Engineer: The target is an XRE family transcriptional regulator from an unclassified Methylobacterium, and the sequence may be only one domain of it. The binder is a three-digit-free minibinder of 83 residues, mostly helical.
Target sequence: MSRNDFENSRILKSIADALGTEPAAFYIDEGLPSKALEIRELLESFDRIKDSSDRRICLDFINSVVARQGAVPDGS
Starting binder: SSEKIIEKLLNALTEFVEAKEEGELSEENVEFLLSALLKAFSKLVKADPDAAKKFEKHFKGLPPEVQEKIGKYVTILIAAVSN

Predicted starting complex, target first:
Amino acid sequence: MSRNDFENSRILKSIADALGTEPAAFYIDEGLPSKALEIRELLESFDRIKDSSDRRICLDFINSVVARQGAVPDGS
Amino acid sequence: SSEKIIEKLLNALTEFVEAKEEGELSEENVEFLLSALLKAFSKLVKADPDAAKKFEKHFKGLPPEVQEKIGKYVTILIAAVSN
């Protein structure tokens, strides 16, 4: 068993143990939901932005999109 | 009992992040385990409507070094179950 396979199995057992279930329950192929993938990508990319004013620009854009969707849910 | 489940999930999350940072997980393993963590967290939230709040409270009680290490993934889990 490779180091990667050993660590994967050990951690999966910890997750299964937390729920009181068997590790086999997690082999159903659902994958990550697209929202979780988008959030992971967002946070990893944001973390790479060195300039805080650039981070502010990103946040302002996101907030403007949120405000637009809240004002006109059907048309925007 | 939800508190015990929360403590075990936070421990499992910490083990996941440590293994990932030490290069001990392939990208396929990272995606698989994160999916498993999300499934586990989703089941907890479905069973206890206050679970996300309790999870965040337990997270904030961890040592600051651990909080810095796992905080991004706590955010991913909470955001992924929020609609």
What does the site look like?

Analyst: It is a largely helical surface with a greasy middle and a charged rim. The target's I11, L12, I15, L19, F26, Y27, L32, P33, A36, I39 and L43 offer hydrophobic surface. Around them sit R3, E7, R10, D17, R40, E44 and D47, with polar N4 and N8 near one end. The binder covers this with helix 1, the loop after it, helix 2 and helix 4. Every structure and every binding effect discussed here is computed, not measured.

Engineer: The first design carries E24D and N29S. In the starting binder, loop residue E24 lies against the target's R3 and E7, with its negative charge uncomfortably near E7. N29, on helix 2, hydrogen-bonds to the backbone of N4 and touches N8. What happens?

Analyst: The pair is predicted to improve binding, so both substitutions carry forward into a new parent. D24 now forms a salt bridge with R3, though it remains close to E7. S29 hydrogen-bonds to N4, and the neighboring S26 gains hydrogen bonds to N4 as well. The added polar contacts probably help, but the two substitutions can't be separated.

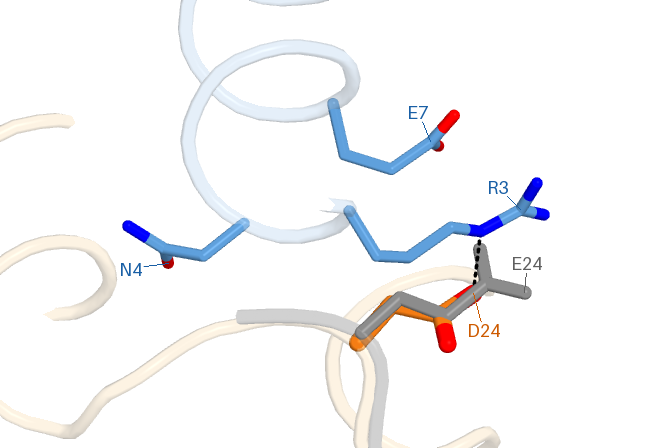
Close-up of E24D near the target's R3, N4 and E7, with the old side chain in gray, the new one in orange and the target's residues in blue. Dashes in these pictures mark polar contacts in a single prediction; only those that persist from model to model count as bonds in the text.

Engineer: Next come four together: S35N, L37F and S42L on helix 2, and A79V on helix 4. S35 touches the target's L32, L37 touches I15, S42 has no steady contact, and A79 sits against I39.

Analyst: This design is a better predicted binder than its parent, and all four substitutions are kept. N35 stays on L32 and adds a hydrogen bond to R40. F37 reaches both I11 and I15, L42 finds P33, and V79 touches L43 as well as I39. One salt bridge, from the binder's E27 to R40, disappears. Larger hydrophobic side chains covering more of the greasy surface are a likely reason, shared among the group.

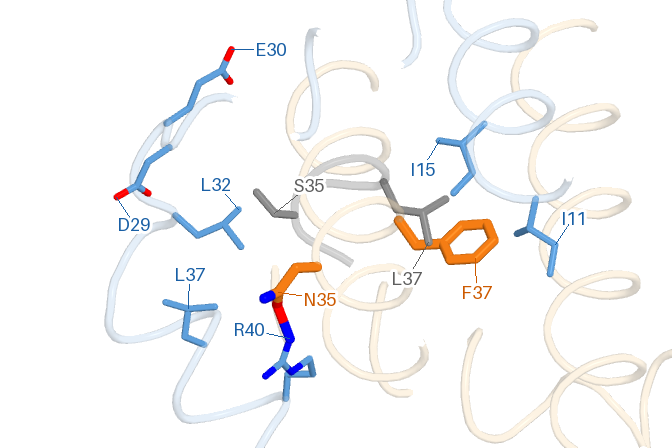
Close-up of S35N and L37F, with the target's I11, I15, D29, E30, L32, L37 and R40.

Engineer: Now F32V on helix 2, paired with V79L on helix 4. F32 sits among the target's L12, F26 and Y27, while V79 touches I39 and L43.

Analyst: The modelled interaction gets weaker, and the parent stays. V32 keeps only Y27, and L79 just grazes I39. D24 also loses its salt bridge with R3, although S29 gains a hydrogen bond to N8. Valine is smaller than phenylalanine and has no ring, so it probably fills the space beside F26 and Y27 less well. The change at 79 may contribute too.

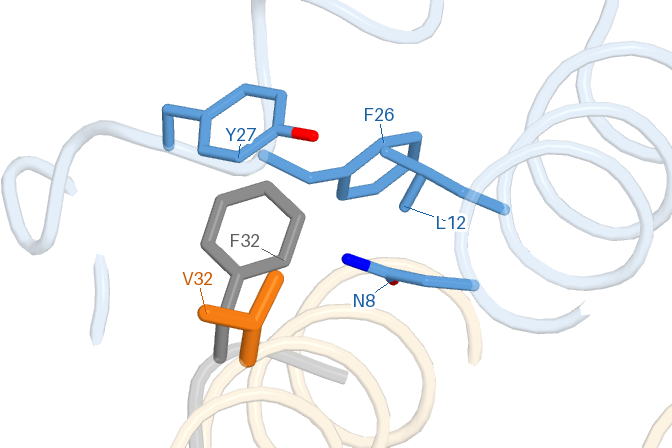
Close-up of F32V beside the target's N8, L12, F26 and Y27.

Engineer: What about E15L alone, on helix 1? E15 forms a salt bridge with the target's R10 and a hydrogen bond to S14.

Analyst: Predicted to be neutral, so the substitution is not adopted. L15 only lightly meets R10, I11 and S14, and both polar links are gone. Elsewhere, some contacts appear around R40, I39 and K35 while others near E7, N8 and I11 vanish. The salt bridge seems to be worth little in this model, perhaps because the leucine's hydrophobic character compensates.

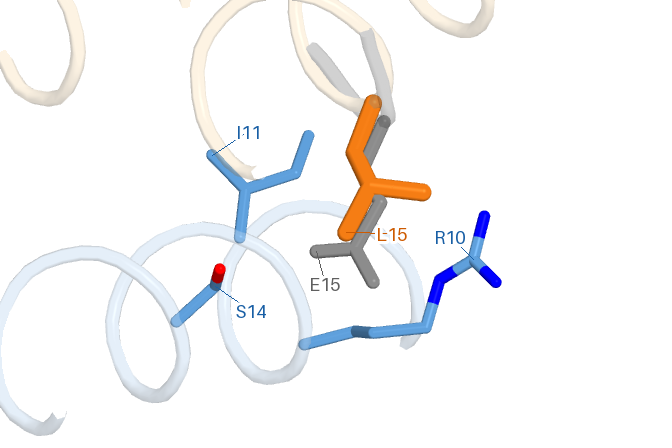
Close-up of E15L, with the old binder laid onto the new pose and the target's R10, I11 and S14 drawn.

Engineer: The next design pairs S29E with N35S, both on helix 2. S29 hydrogen-bonds to the target's N4 and touches N8; N35 touches L32 and hydrogen-bonds to R40.

Analyst: The modelled interface deteriorates badly, and the parent is unchanged. E29 leaves N4 and N8 and rests against F6 instead. S35 has only a light touch on L32 and no bond to R40. D24 loses R3 altogether. The loss of polar partners at both positions is a plausible cause, but the design doesn't show which one matters more.

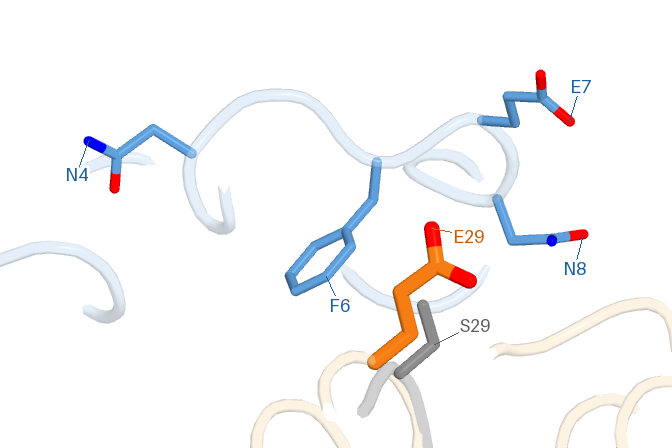
Close-up of S29E with the target's N4, F6, E7 and N8.

Engineer: Then four at once: A12Y and F16L on helix 1, S29Q and N35W on helix 2. A12 touches the target's S14, F16 touches I11, S29 bonds to N4 and touches N8, and N35 touches L32 and bonds to R40.

Analyst: A much poorer predicted binder, so none of the four is kept. The prediction doesn't settle on a trustworthy placement, which leaves no new contacts to interpret. Tyrosine and tryptophan are far bulkier than the residues they replace, so crowding is a reasonable suspicion, but nothing here assigns the blame.

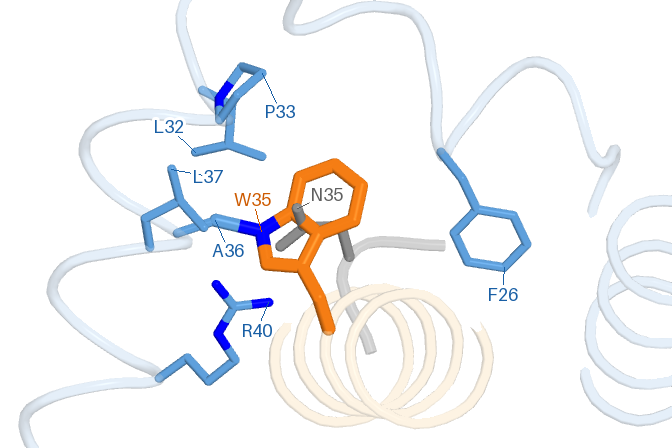
Close-up of N35W with the target's F26, L32, P33, A36, L37 and R40.

Engineer: F32 comes up again, this time as F32L with L33V. F32 lies against the target's L12, F26 and Y27, and its neighbor L33 touches N8, I11 and L12.

Analyst: Together they are predicted to impair binding, and the parent stands. L32 still reaches all three of F32's partners, while V33 keeps I11 and L12 but loses N8. On helix 1, F16 also drops its contact with I11. Both new side chains are smaller, so looser filling of the hydrophobic surface is a fair inference, even though the contact list at 32 looks intact.

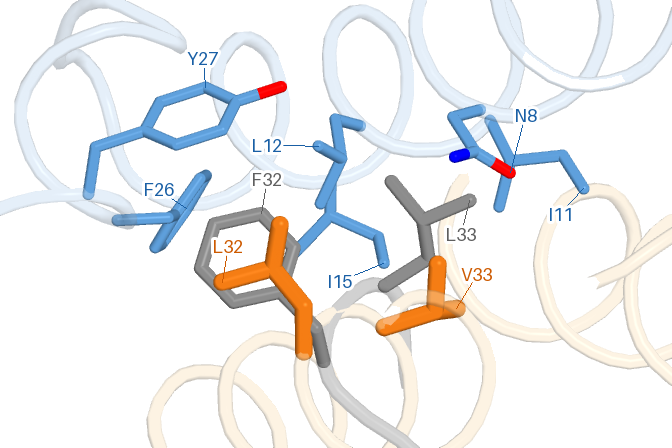
Close-up of F32L and L33V with the target's N8, I11, L12, I15, F26 and Y27.

Engineer: Another set of four: K8R and E15M on helix 1, E31K and F32Q on helix 2. K8 touches the target's A18, E15 bridges to R10 and bonds to S14, E31 only grazes R40, and F32 sits on L12, F26 and Y27.

Analyst: The parent survives this one too, because the design is predicted to be deleterious. R8 still touches A18, and M15 lies against R10, I11 and S14. K31 places a positive charge near the positive R40. Q32 abandons all three hydrophobic partners for a faint touch on N8. Putting a polar side chain where an aromatic one was buried probably costs something, though four substitutions share the result.

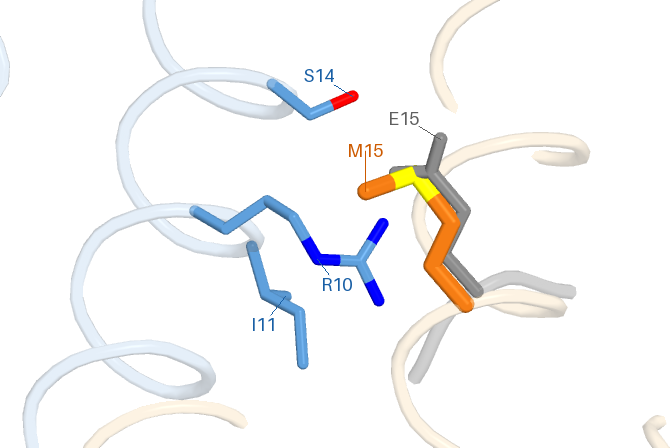
Close-up of E15M with the target's R10, I11 and S14.

Engineer: A single substitution in the loop: S26T. S26 makes two hydrogen bonds to the target's N4, one of them from its backbone.

Analyst: No real difference is predicted, and S26 stays. T26 keeps the backbone bond and rests against N4, but the other hydrogen bond goes. N35 also loses its bond to R40, and A80 its contact with I39. Threonine is a close relative of serine, with the same hydroxyl, so a small effect is unsurprising.

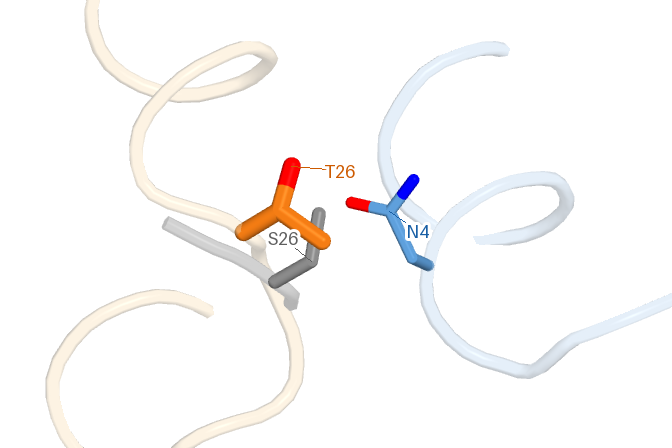
Close-up of S26T beside the target's N4.

Engineer: Now L9Y on helix 1 with E31D on helix 2. L9 touches the target's A18, and E31 grazes R40.

Analyst: Binding is predicted to hold level, so the parent remains. Y9 has only light contact with A18 and L19, whereas D31 gains a salt bridge with R40. A19 loses E7 and K72 loses D47. A weaker hydrophobic contact and a new charge pair may offset each other, but the design can't show that.

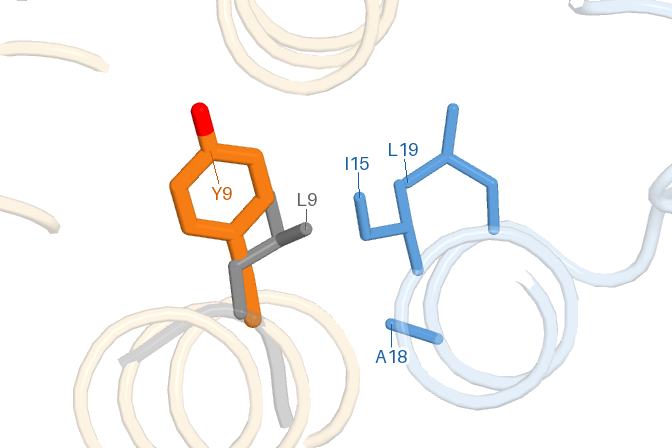
Close-up of L9Y with the target's I15, A18 and L19.

Engineer: Next, F32E and L33R, side by side on helix 2. These are the residues that cover the target's L12, F26 and Y27, and N8, I11 and L12.

Analyst: The effect is strongly deleterious in the prediction, and the parent keeps both original residues. No reliable placement of the binder emerges, so there are no contacts to compare. Two charged side chains replacing two hydrophobic ones against a greasy surface is the likely problem, though the pair was not split.

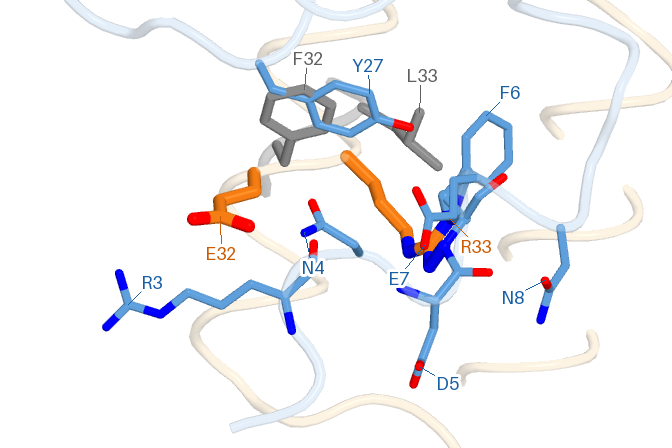
Close-up of L33R and F32E with the target's R3, N4, D5, F6, E7, N8 and Y27.

Engineer: A small one on helix 1: A12S. A12 touches the target's S14.

Analyst: Neutral, by the prediction, and A12 is retained. S12 does form a hydrogen bond to S14, but E15 loses its own bond to the same residue. One polar contact seems simply to replace another.

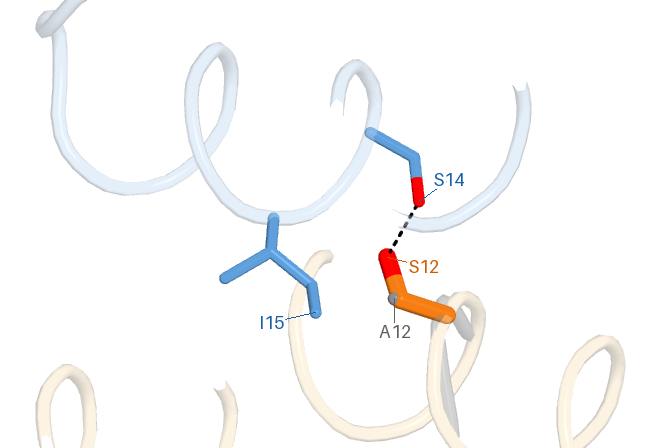
Close-up of A12S with the target's S14 and I15.

Engineer: L34S, alone, on helix 2. In the parent, L34 only skims the target's R40 and E44.

Analyst: Here the modelled interaction gets stronger, and S34 joins the parent. Residue 34 now hydrogen-bonds to R40 through its backbone, and the serine sits against R40. A small polar residue probably suits this charged edge better than a leucine that had little hydrophobic surface to cover. Because the substitution is on its own, the predicted gain belongs to it.

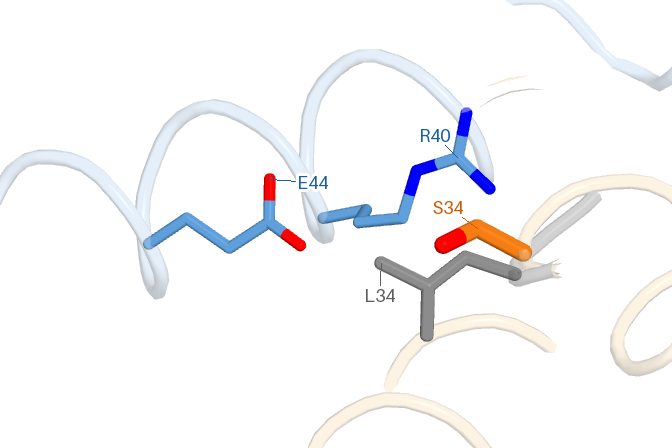
Close-up of L34S with the target's R40 and E44.

Engineer: On that new parent, I5T on helix 1 is combined with S26T in the loop. I5 lightly touches the target's A18 and L19, and S26 holds N4 with two hydrogen bonds.

Analyst: The design is on a par with the parent, which stays as it is. T5 hydrogen-bonds to the backbone of A18. T26 keeps both bonds to N4 and adds contact with it, while S34 no longer rests against R40. The small gains and the loss may cancel out.

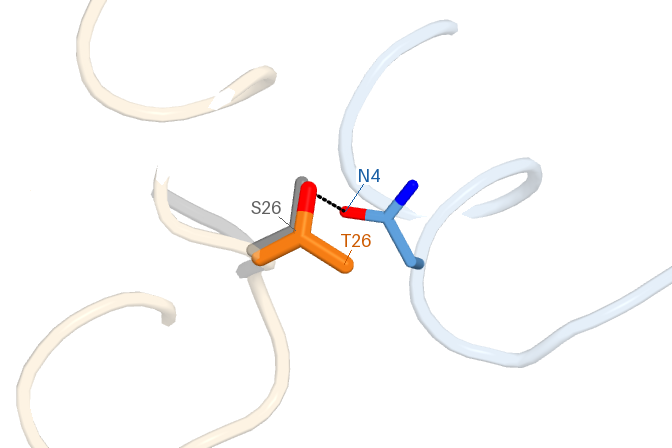
Close-up of S26T beside the target's N4, in the design that also carries I5T.

Engineer: S26T appears once more, now with L38I on helix 2. L38 touches the target's L32 and A36.

Analyst: This time binding is predicted to be severely impaired, and neither substitution is kept. I38 holds L32 but exchanges A36 for R40, and S34 loses both its backbone hydrogen bond and its contact with R40. T26 still bonds to N4 through its backbone. Since S26T is neutral by itself, suspicion falls on L38I: isoleucine's different shape may disturb a tightly fitted spot.

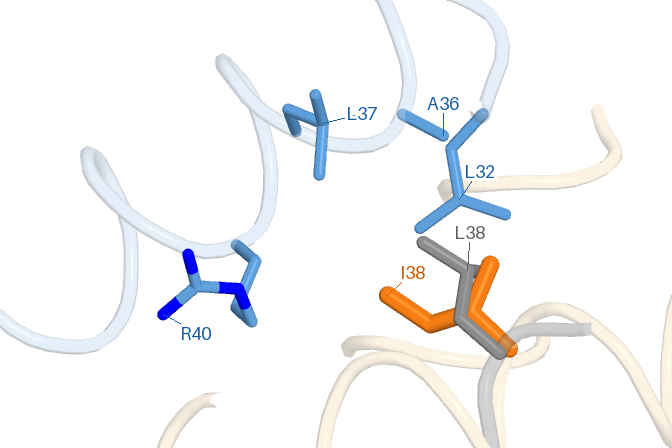
Close-up of L38I with the target's L32, A36, L37 and R40.

Engineer: Next, L25M in the loop and I76T on helix 4. L25 touches the target's E7 and N8, and I76 touches R40, L43 and E44.

Analyst: A poorer predicted binder than the parent, which is left alone. M25 drops E7 and N8 for a slight touch on I11. T76 keeps R40 and L43 but not E44. S26 loses its backbone bond to N4, and E15 its bond to S14. Weaker anchoring at the loop end is one possible reason; the smaller, more polar threonine on helix 4 may be another.

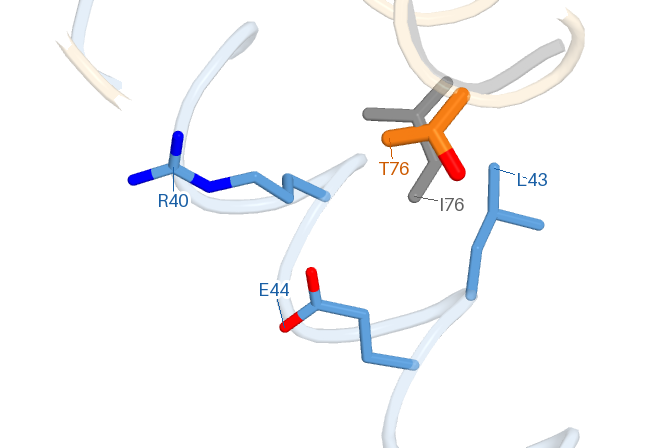
Close-up of I76T with the target's R40, L43 and E44.

Engineer: Four again: L9V on helix 1, L25R in the loop, L33M and S34V on helix 2. L9 touches the target's A18, L25 touches E7 and N8, L33 touches N8, I11 and L12, and S34 touches R40 and bonds to it through its backbone.

Analyst: The modelled interface is much worse, and the parent stays. That is despite R25, which gains a salt bridge with E7 and hydrogen bonds to N8 and the backbone of N4. M33 keeps L33's partners, V9 has no steady contact, and V34 loses the backbone bond to R40. F16 also leaves I11. The losses evidently outweigh the new polar contacts in the prediction, but the contacts don't say which substitution is responsible.

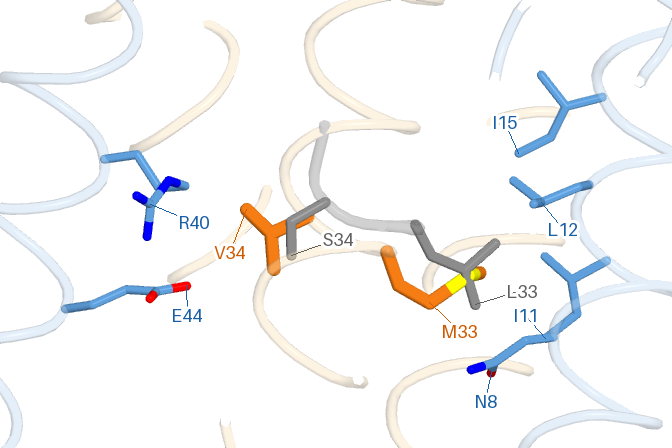
Close-up of L33M and S34V with the target's N8, I11, L12, I15, R40 and E44.

Engineer: And K8R on helix 1 with A80M on helix 4? K8 touches the target's A18, and A80 touches A36 and I39.

Analyst: Predicted to weaken binding, so the parent is kept. R8 still touches A18. M80 keeps I39 but trades A36 for R40, and S34 loses its contact with R40. Methionine is much larger than alanine, so it may be too big for a close approach between helices, although K8R can't be excluded as a contributor.

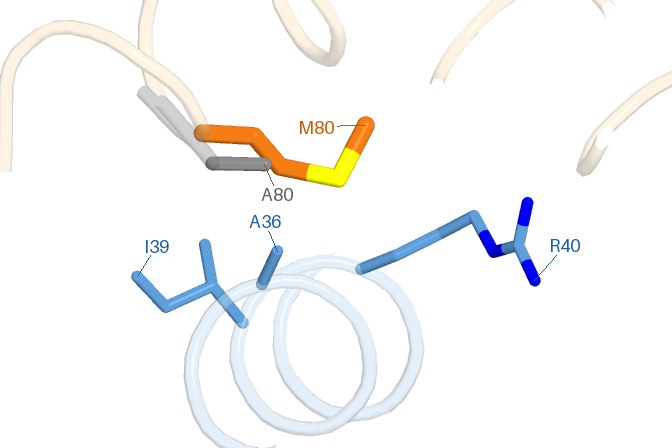
Close-up of A80M with the target's A36, I39 and R40.

Engineer: Which design stands at the end?

Analyst: The parent from L34S. It differs from the starting binder by E24D, N29S, L34S, S35N, L37F, S42L and A79V, and is predicted to bind far better.
Final binder: SSEKIIEKLLNALTEFVEAKEEGDLSEESVEFLSNAFLKAFLKLVKADPDAAKKFEKHFKGLPPEVQEKIGKYVTILIVAVSN

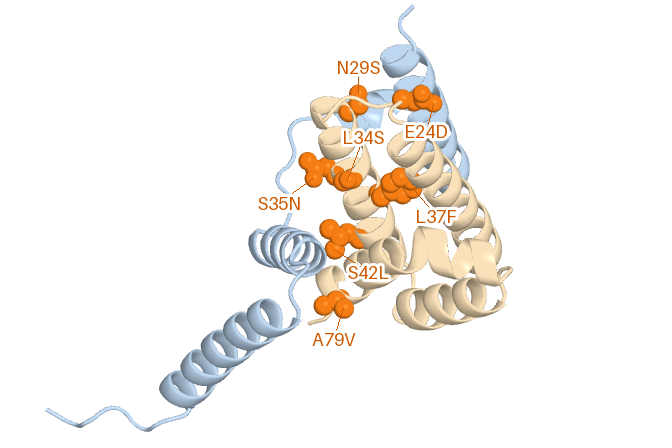
The whole final complex, with the target in pale blue, the binder in pale orange and the side chains that differ from the start as orange spheres.

Engineer: So what does this target want from a binder?

Analyst: Above all, the predictions favor a hydrophobic face on helix 2. Position 32 should stay phenylalanine, set against the target's L12, F26 and Y27: every design that replaces it, with valine, leucine, glutamine or glutamate, is predicted to do worse, though always alongside other changes. Leucine at 33 and 38 also looks worth keeping, and phenylalanine at 37 and leucine at 42 belong to a group predicted to help.

At the edges, small polar residues are favored. Serine at 34, beside R40, has the clearest support because it was tested alone. Asparagine at 35 can bond to the same arginine. Near N4 and R3, the favored set is D24, S26 and S29, with threonine at 26 about as good.

Helix 4 seems to want modest hydrophobic residues: V79, I76 and a small A80. Helix 1 is more forgiving, since A12S and E15L alone change little.

What to avoid is charge or lost bulk at 32 and 33, and, more tentatively, large side chains at 12, 35 and 80. An added salt bridge or hydrogen bond is no guarantee of a better design, as L25R shows in its group of four.